# Reading an antibody interface with a DUF2513 domain-containing protein

The starting design is an antibody Fv whose heavy and light chains sit across helices and a connecting loop of the target, a DUF2513 domain-containing protein. Every structure and effect on binding described here comes from computation, not experiment.

Target sequence: MTIAGYIKQRFSYIGEMSDVGASDFALDFGFNADKEASTEDKKLIGTLIDGFIEKNILHPTSVDESGFSASWSVDSIKTHIKLLLKKYGIDLNEETAAIVGLSVIKDVSDIW

Starting design: VH: QVQLQESGPGLVKPSQTLSLTCSFSGFSSSSIGQGFGWIRQPSGKGLEWLAYIFEGDVTLYNPSLKSRLTISKDTSKNQVSLKITSVTAADTAVYFCARGPPYIYNYWGQGTLVTVSS VL: DIQMTQSTSSLSASVGDRVTITCRASQRISRSLAWYQQKPGKAVKLLIYYASRLQSGVPSRFSGSGSGTDYTLTISSLQQEDFATYFCQQYYDSPATFGQGTKLEIK

Predicted structure:
């Protein structure tokens, strides 16, 4: 399994990641997307992806600055998530989209 | 600003343990996927990767040296440490601390010289 | 270990010149190659990763290219601050390994 393939597999529980997105994710974090993933690679990638999903997708309001996340609008947080999903070609499944509030978010960023 | 500063003993006798410390500051709490590595440069020679420490205390070592290397991190002190046991003259080098993704480094310290001599 | 060879140890050029520095790997490294700049008394700086991707904050006069075993760093218009030693690094296989460096001297 290539590193890009392993990245896609690790993201699969929140949705489907595109091949280009998996390759871009690998490159942004210092991996070779086309290399066969070693046991060492899988340990690093697993740790990285668990943290990335937790901190950037599932719970972005858990940013460390006290009061900072309370001062930001829900729309700003959702825009940040949308940008990350677009950057890495991630289509959230229905369950995850509902958890992060995107299944009920109108495309209001296009109107504004 | 991101800062990394190495400190070490300067001079170490053969067969002793070399201990190095890297103090770091200025990193965002949102810097996911970043860890710390040690790289050395013997005089007039190229760079040699030694070790890397990542989230969850995941560690990587240069296989040719791994039996002598220990990397550790103390986040309460903002420090990363490297120990090299049983040193010889071949361990004389400038030692760099660096930060970045597991296999490439976008922030480096200025280096600290360690000489192994009787 | 994958050996990285920079065949030129020193290169002289003038401000404004186009400069090319080469690096060869002992085996194919699938573009897992980085370029670093080292100046005396200064921290090492990452310039290029994945053979051709420019690191944030690096001037656009720097570019990288190559595939397989042969890679190049190009400075399109040499500036006075570009006097430095340049290292290539492969990160395809552990351990990461570096070239011996090419010292760029500005006349």
């Amino acid at each position: 399994m290539t590193i890009a393939g392993y990245i896609k597999q690790r993201f699969s529980y929140i949705g489907e990641m595109s091949d280009v997105g998996a390759s871009d994710f690998a490159l942004d974090f210092g991996f070779n997307a086309d290399k066969e993933a070693s046991t060492e690679d899988k340990k690093l990638i697993g740790t990285l992806i668990d943290g990335f999903i937790e901190k950037n997708i599932l719970h972005p309001t858990s940013v460390d600055e006290s009061g900072f996340s309370a001062s930001w609008s829900v729309d700003s947080i959702k825009t940040h998530i949308k940008l990350l999903l677009k950057k890495y070609g991630i289509d959230l499944n229905e369950e995850t989209a509902a958890i992060v509030g995107l299944s009920v978010i109108k495309d209001v960023s296009d109107i504004w | 600003q991101v800062q990394l500063q190495e400190s070490g003993p300067g001079l170490v006798k053969p067969s002793q343990t070399l201990s190095l410390t890297c103090s770091f500051s200025g990193f965002s709490s949102s810097s996911i996927g970043q860890g710390f590595g040690w790289i050395r440069q013997p005089s007039g020679k190229g760079l040699e990767w030694l070790a890397y420490i990542f989230e969850g205390d995941v560690t990587l070592y240069n296989p040719s040296l791994k039996s002598r290397l220990t990397i550790s991190k103390d986040t309460s002190k903002n420090q990363v440490s490297l120990k090299i046991t049983s040193v010889t003259a071949a361990d004389t080098a400038v030692y760099f601390c660096a930060r970045g993704p597991p296999y490439i480094y976008n922030y480096w310290g200025q280096g600290t010289l360690v000489t192994v001599s009787s | 270990d994958i050996q990285m060879t920079q065949s030129t140890s020193s290169l002289s050029a003038s401000v404004g010149d186009r400069v090319t520095i080469t690096c060869r790997a002992s085996q194919r490294i699938s573009r897992s190659l980085a370029w670093y700049q080292q100046k005396p008394g200064k921290a090492v700086k990452l310039l290029i990763y994945y053979a051709s991707r420019l690191q944030s904050g690096v001037p656009s006069r720097f570019s990288g290219s190559g595939s397989g075993t042969d890679y190049t760093l190009t400075i399109s218009s040499l500036q006075q601050e570009d006097f430095a030693t340049y290292f290539c690094q492969q990160y395809y296989d552990s351990p990461a390994t570096f070239g011996q460096g090419t010292k760029l001297e500005i006349k």

Numbering runs sequentially along each chain. Heavy I32, F54, V58 and L60 line a helical stretch of the target from E40 to K55, while CDR-H3 covers target F29, G30 and F31. The light chain hydrogen-bonds to target N32 and K35 and forms salt bridges with D24 and K35. Each variant is compared with the baseline, the best design so far.

## The helical face and its borders

Heavy I32 rests against target G51, F52 and K55, and heavy E55 grazes target T47. What does heavy I32V/E55Q do?

Result: The variant is predicted to bind better and becomes the baseline. V32 keeps the same partners and Q55 hydrogen-bonds to the backbone of target T47, although heavy F54 loses its contact with T47. The new bond may help, but the two substitutions cannot be separated.

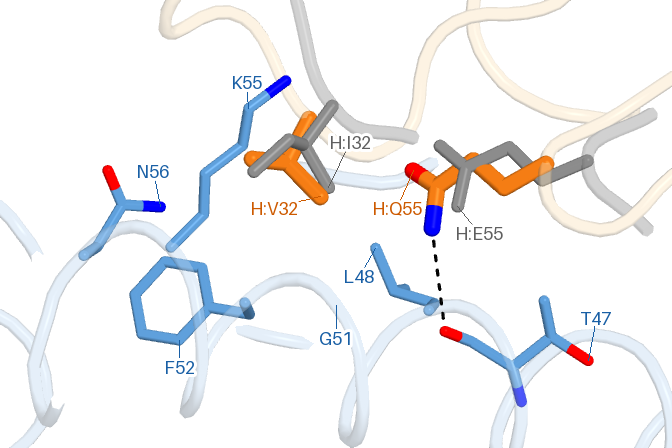
Heavy I32V/E55Q near target T47, G51, F52 and K55, with old side chains gray, new ones orange and target residues blue. Throughout, dashed lines are the polar contacts of just the one model drawn; the discussion ignores those that don't recur across predictions.

Heavy L60 touches target E40 and L44. Heavy Y103 lies against target F31 and L44 and hydrogen-bonds to E40 and D41, while light A96 has no stable contact. How does heavy L60V/Y103G with light A96R fare?

Result: Predicted affinity is higher, and all three substitutions carry forward. V60 keeps both partners, G103 only brushes target F29 and G30, and R96 just reaches E40. Heavy I104 leaves target G30, and light R53 loses its salt bridge to D24. Attraction between R96 and E40 might offset these losses, but the contacts alone do not explain the gain.

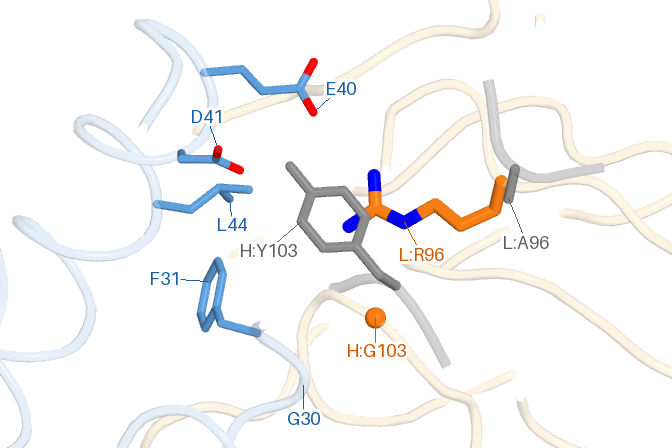
Heavy Y103G and light A96R with target G30, F31, E40, D41 and L44.

Heavy V32 now covers target G51, F52 and K55, and heavy Q55 bonds to the T47 backbone. What follows from heavy V32D/Q55N?

Result: The pair is predicted to be strongly deleterious. D32 retains only K55, and N55 touches T47 without the hydrogen bond. A charge probably suits this nonpolar patch poorly, and asparagine may be too short to make the bond.

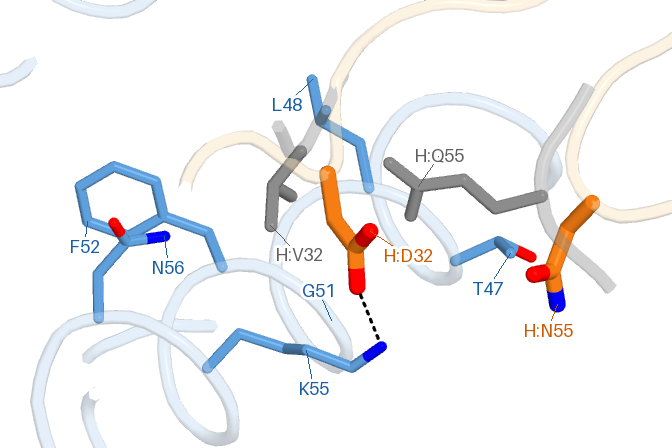
Heavy V32D/Q55N beside target T47, G51, F52 and K55.

Light S94 hydrogen-bonds to target E40. What is the effect of light S94G?

Result: It is predicted to be about neutral, and serine stays. Glycine makes no lasting contact, which suggests that the bond adds little, perhaps because water can replace it.

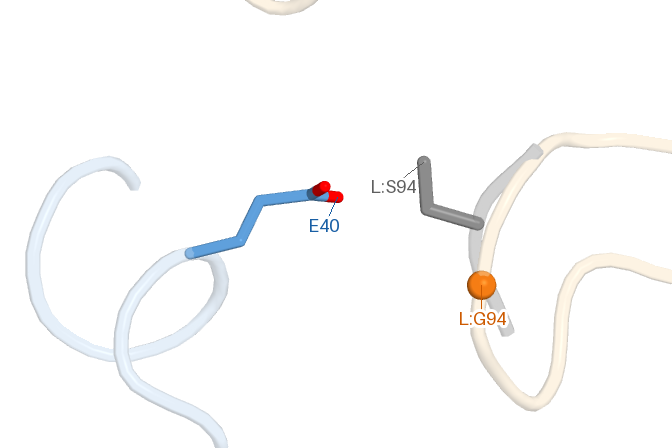
Light S94G beside target E40.

Heavy F54 lies on target L44 and L48. How does heavy F54L compare?

Result: Predicted affinity is lower. Leucine touches both residues and T47, while heavy P102 gains target L48 and light Y49 gains L27. However, heavy Q55 loses its hydrogen bond. The aromatic ring may fill this surface better and help position its neighbor.

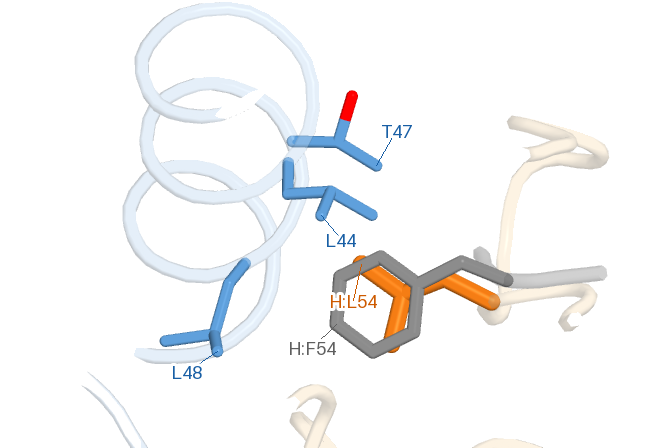
Heavy F54L against target L44, T47 and L48.

Alongside heavy F54 on those leucines, heavy V60 meets target E40 and L44. Light Y92 contacts target N32 and K35, with a backbone hydrogen bond to K35. What about heavy F54W/V60H with light Y92I?

Result: This variant is predicted to bind much worse. It cannot be placed reliably on the target, so its contacts are unknown. Crowding by two larger side chains near L44 is only a possibility.

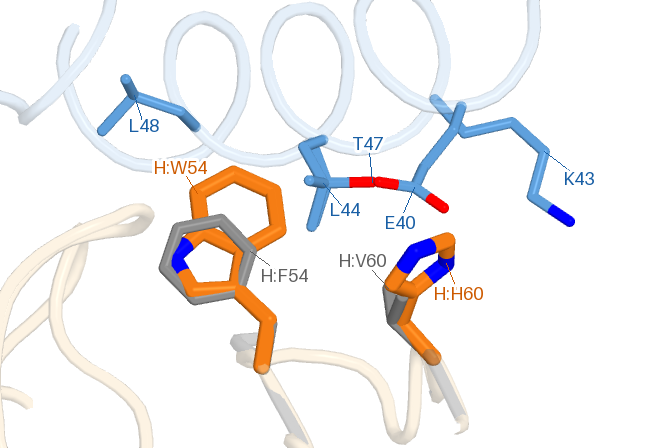
Heavy F54W/V60H laid onto the earlier design's pose, near target E40, L44 and L48.

Heavy S30 skims target T61, S62 and V63, heavy V60 sits on E40 and L44, and light Y91 rests on target G30. What happens with heavy S30F/V60N and light Y91T?

Result: The combination is predicted to be deleterious. F30 finds no stable partner, N60 hydrogen-bonds to E40 but gives up L44, and T91 scarcely reaches G30. Heavy F54 regains target T47. Lost nonpolar packing may outweigh the new bond.

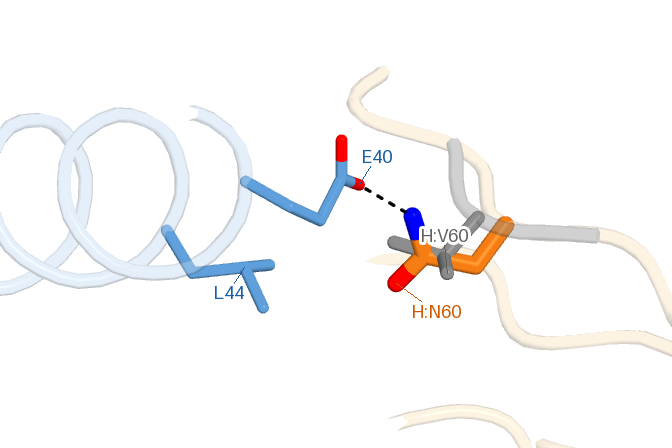
Heavy V60N with target E40 and L44.

Heavy V32 contacts target G51, F52 and K55, and light D93 forms a salt bridge with target K35. Where does heavy V32N with light D93H lead?

Result: Predicted affinity is far lower. N32 keeps G51 and F52 and bonds to the F52 backbone, but loses K55, while H93 hardly meets K35. The missing salt bridge, the cost of burying an amide, or both could be responsible.

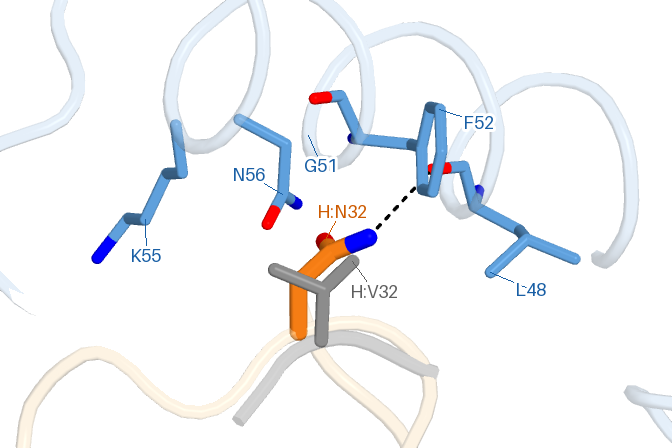
Heavy V32N near target G51, F52 and K55.

Heavy F54 spans target L44 and L48. What does heavy F54V do?

Result: It is predicted to bind much worse. Valine touches L44 and T47 but misses L48. As with leucine, heavy P102 and light Y49 gain contacts and heavy Q55 loses its bond. The decline from phenylalanine to leucine to valine suggests that this site needs reach and bulk as well as hydrophobicity.

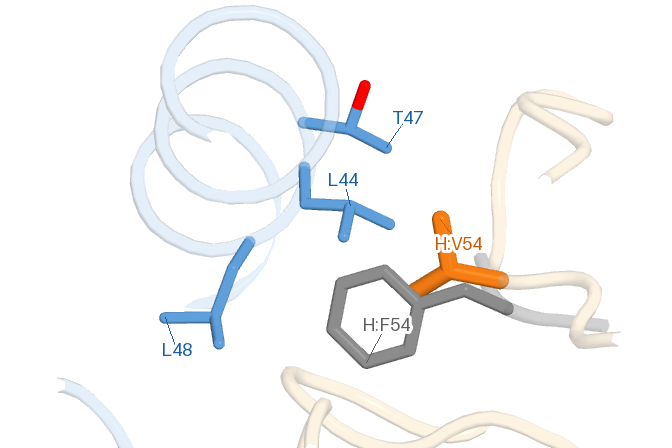
Heavy F54V against target L44, T47 and L48.

## The target loop and its flanks

Heavy V32 lies on target G51, F52 and K55, heavy G103 grazes F29 and G30, and light S32 hydrogen-bonds to target N32. How does heavy V32D/G103P with light S32T perform?

Result: The set is predicted to be strongly deleterious. D32 only skims target K55 and E65, P103 meets F31, and T32 touches N32 without the bond. Heavy Y52, F54 and P102 gain helix contacts, but heavy P101 loses target F29 and light Y92 loses N32. Aspartate is again a suspect, though the altered loop contacts may also matter.

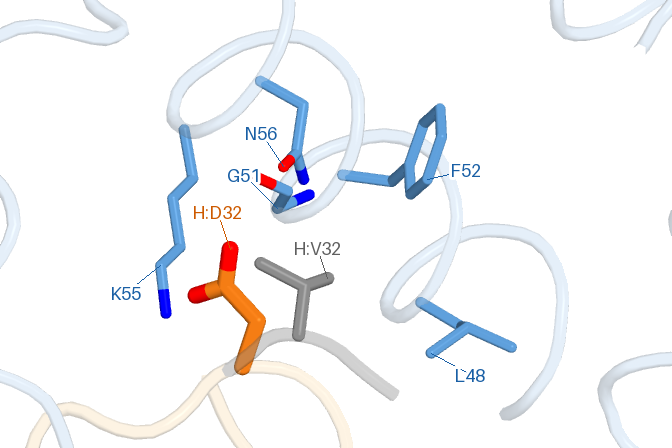
Heavy V32D near target G51, F52 and K55.

Light R96 makes only glancing contact with target E40. What comes of light R96V?

Result: Predicted affinity is lower. Valine has no stable target contact. Because opposite charges attract without close packing, arginine may contribute more than its faint contact implies.

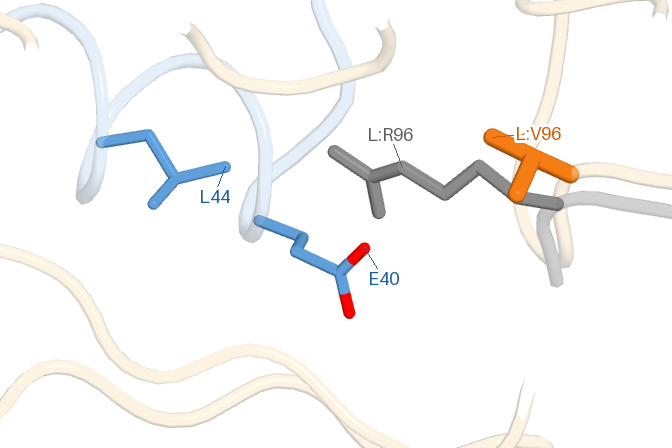
Light R96V with target E40 and L44.

Light R53 leans on target L27. How does light R53L fare?

Result: Predicted affinity is essentially unchanged, so arginine stays. Leucine also meets L27, suggesting that the charge is dispensable in this baseline.

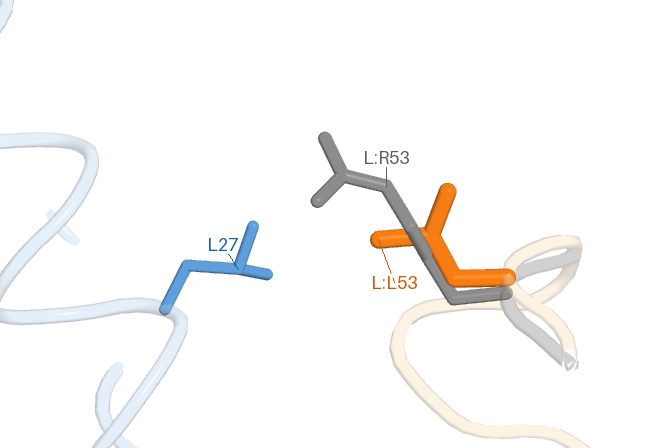
Light R53L beside target L27.

Light Y92 rests against target N32 and K35 and makes a backbone hydrogen bond to K35. What does light Y92F change?

Result: The substitution is predicted to be roughly neutral and is not kept. Phenylalanine preserves all these contacts, so the tyrosine hydroxyl appears unnecessary.

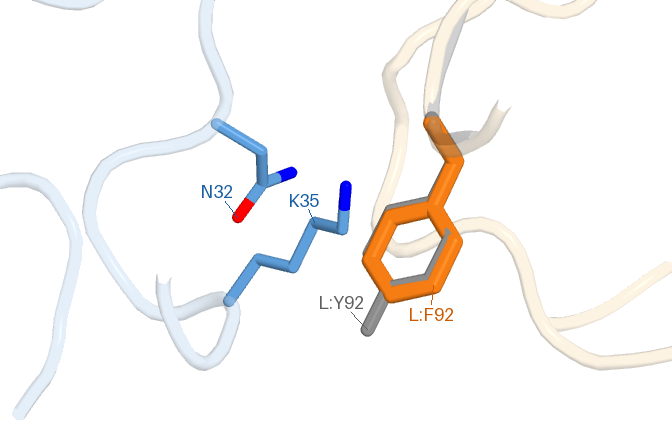
Light Y92F with target N32 and K35.

Heavy P101 touches target F29. What is the effect of heavy P101I?

Result: This variant is predicted to bind better and becomes the baseline. Isoleucine keeps F29 and adds target G30. As the only substitution, it earns the credit, probably because its branched nonpolar side chain covers more of the surface where the helix turns into the loop.

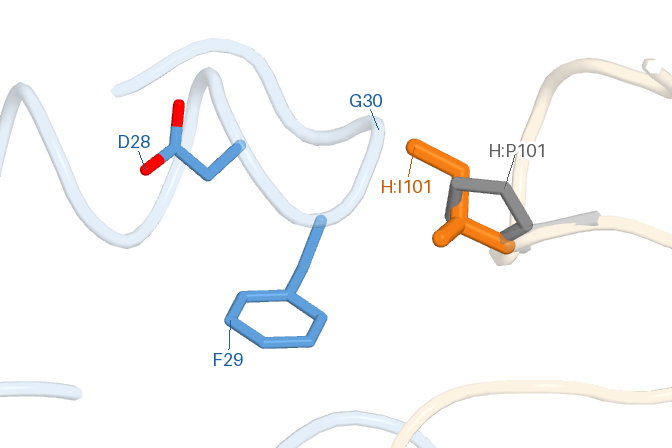
Heavy P101I beside target D28, F29 and G30.

Heavy P102 sits on target F31, and heavy G103 brushes G30. What about heavy P102N/G103F?

Result: Predicted affinity is much lower. N102 contacts G30 and F31 and bonds to the G30 backbone, while F103 reaches target L44. Heavy F54 gains target T47, and light Y91 loses G30. These contacts do not readily explain the drop; proline and glycine may support a CDR-H3 shape that their replacements strain.

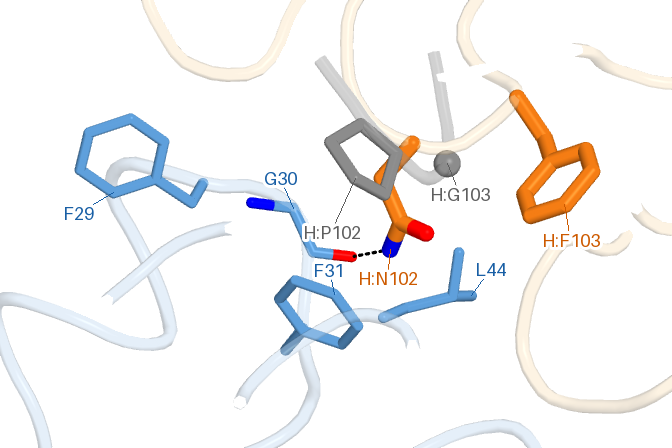
Heavy P102N/G103F with target F29, G30, F31 and L44.

Heavy I101 covers target F29 and G30, with heavy G103 at the edge of G30. How does heavy I101Y/G103H compare?

Result: It is predicted to bind worse. Y101 keeps only F29, while H103 touches target F31 and hydrogen-bonds to D41. Heavy Y52, F54 and T59 gain helix contacts, but heavy Q55 loses its bond, and light Y92 and D93 lose packing on target N32 and K35, respectively. The larger rings may shift how the Fv sits.

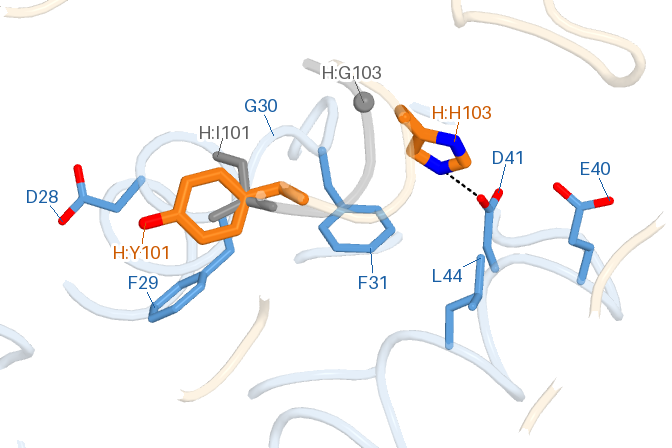
Heavy I101Y/G103H near target F29, G30, F31 and D41.

## Across the helix and loop

Heavy F54 rests on target L44 and L48, and heavy I101 on F29 and G30. What follows from heavy F54L/I101Y?

Result: The pair is predicted to be strongly deleterious. L54 touches target L44, T47 and L48, and Y101 gives up G30. Heavy Y52 and T59 gain helix contacts, while the heavy Q55 bond disappears. F54L alone costs less on an earlier baseline, suggesting that tyrosine adds its own penalty.

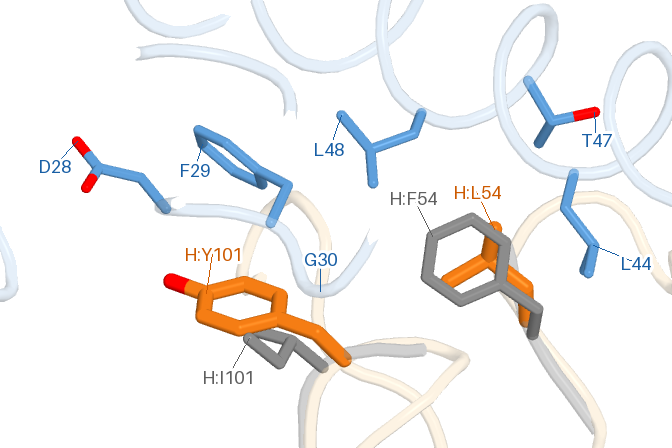
Heavy F54L/I101Y with target F29, G30, L44, T47 and L48.

Heavy V32 meets target G51, F52 and K55, heavy Q55 bonds to the T47 backbone, and heavy I101 covers F29 and G30. What does heavy V32N/Q55N/I101P do?

Result: The variant is predicted to bind far worse. N32 makes only faint contacts, N55 touches T47 without bonding, and P101 loses G30. Heavy Y52 and F54 gain helix contacts, apparently too little to offset the loosening at all three sites.

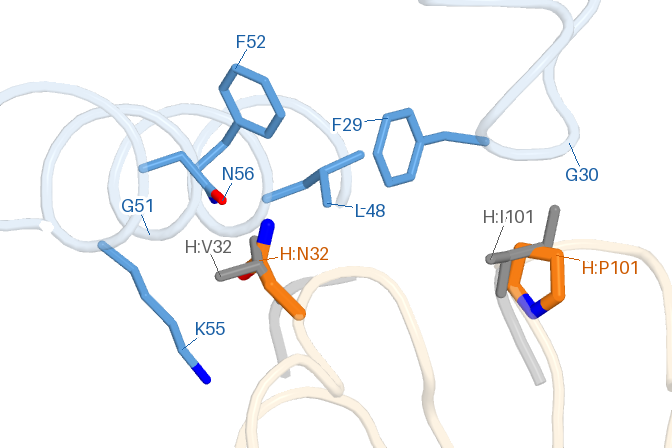
Heavy V32N/I101P near target F29, G30, G51, F52 and K55.

## The whole interface

The best design combines heavy I32V/E55Q/L60V/P101I/Y103G with light A96R, and it is predicted to bind much better than the start, in a confidently modelled pose.

Final design: VH: QVQLQESGPGLVKPSQTLSLTCSFSGFSSSSVGQGFGWIRQPSGKGLEWLAYIFQGDVTVYNPSLKSRLTISKDTSKNQVSLKITSVTAADTAVYFCARGIPGIYNYWGQGTLVTVSS VL: DIQMTQSTSSLSASVGDRVTITCRASQRISRSLAWYQQKPGKAVKLLIYYASRLQSGVPSRFSGSGSGTDYTLTISSLQQEDFATYFCQQYYDSPRTFGQGTKLEIK

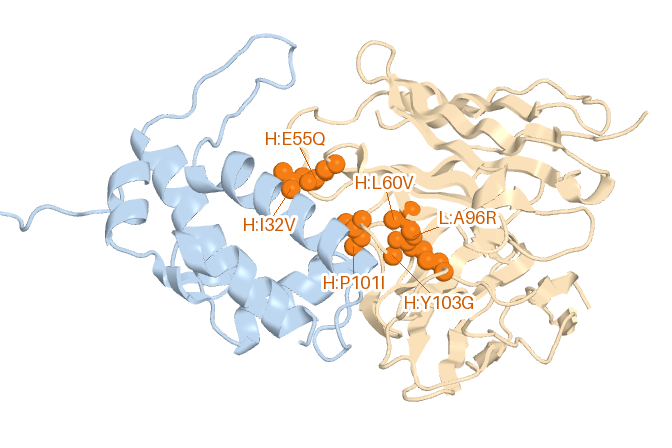
The final complex, with the target pale blue, the binder pale orange and side chains that differ from the start as orange spheres.

Along the target's helical face, the predictions favor nonpolar packing: phenylalanine at heavy 54 over L44 and L48, and valines at heavy 32 and 60. Glutamine at heavy 55 adds a bond to the target T47 backbone, and arginine at light 96 is favored near E40. At the target loop, they favor isoleucine at heavy 101 followed by proline and glycine, with light S32, an aromatic light 92 and light D93 engaging N32 and K35.

Single substitutions give the clearest support to heavy F54, heavy I101 and light R96, while light 53, 92 and 94 tolerate the replacements tried. The predictions argue against smaller side chains at heavy 54 and, from combined substitutions only, against polar residues at heavy 32, a shorter amide at heavy 55 and added aromatic rings at heavy 101 and 103. Extra contacts or hydrogen bonds do not reliably raise predicted affinity when existing packing is lost.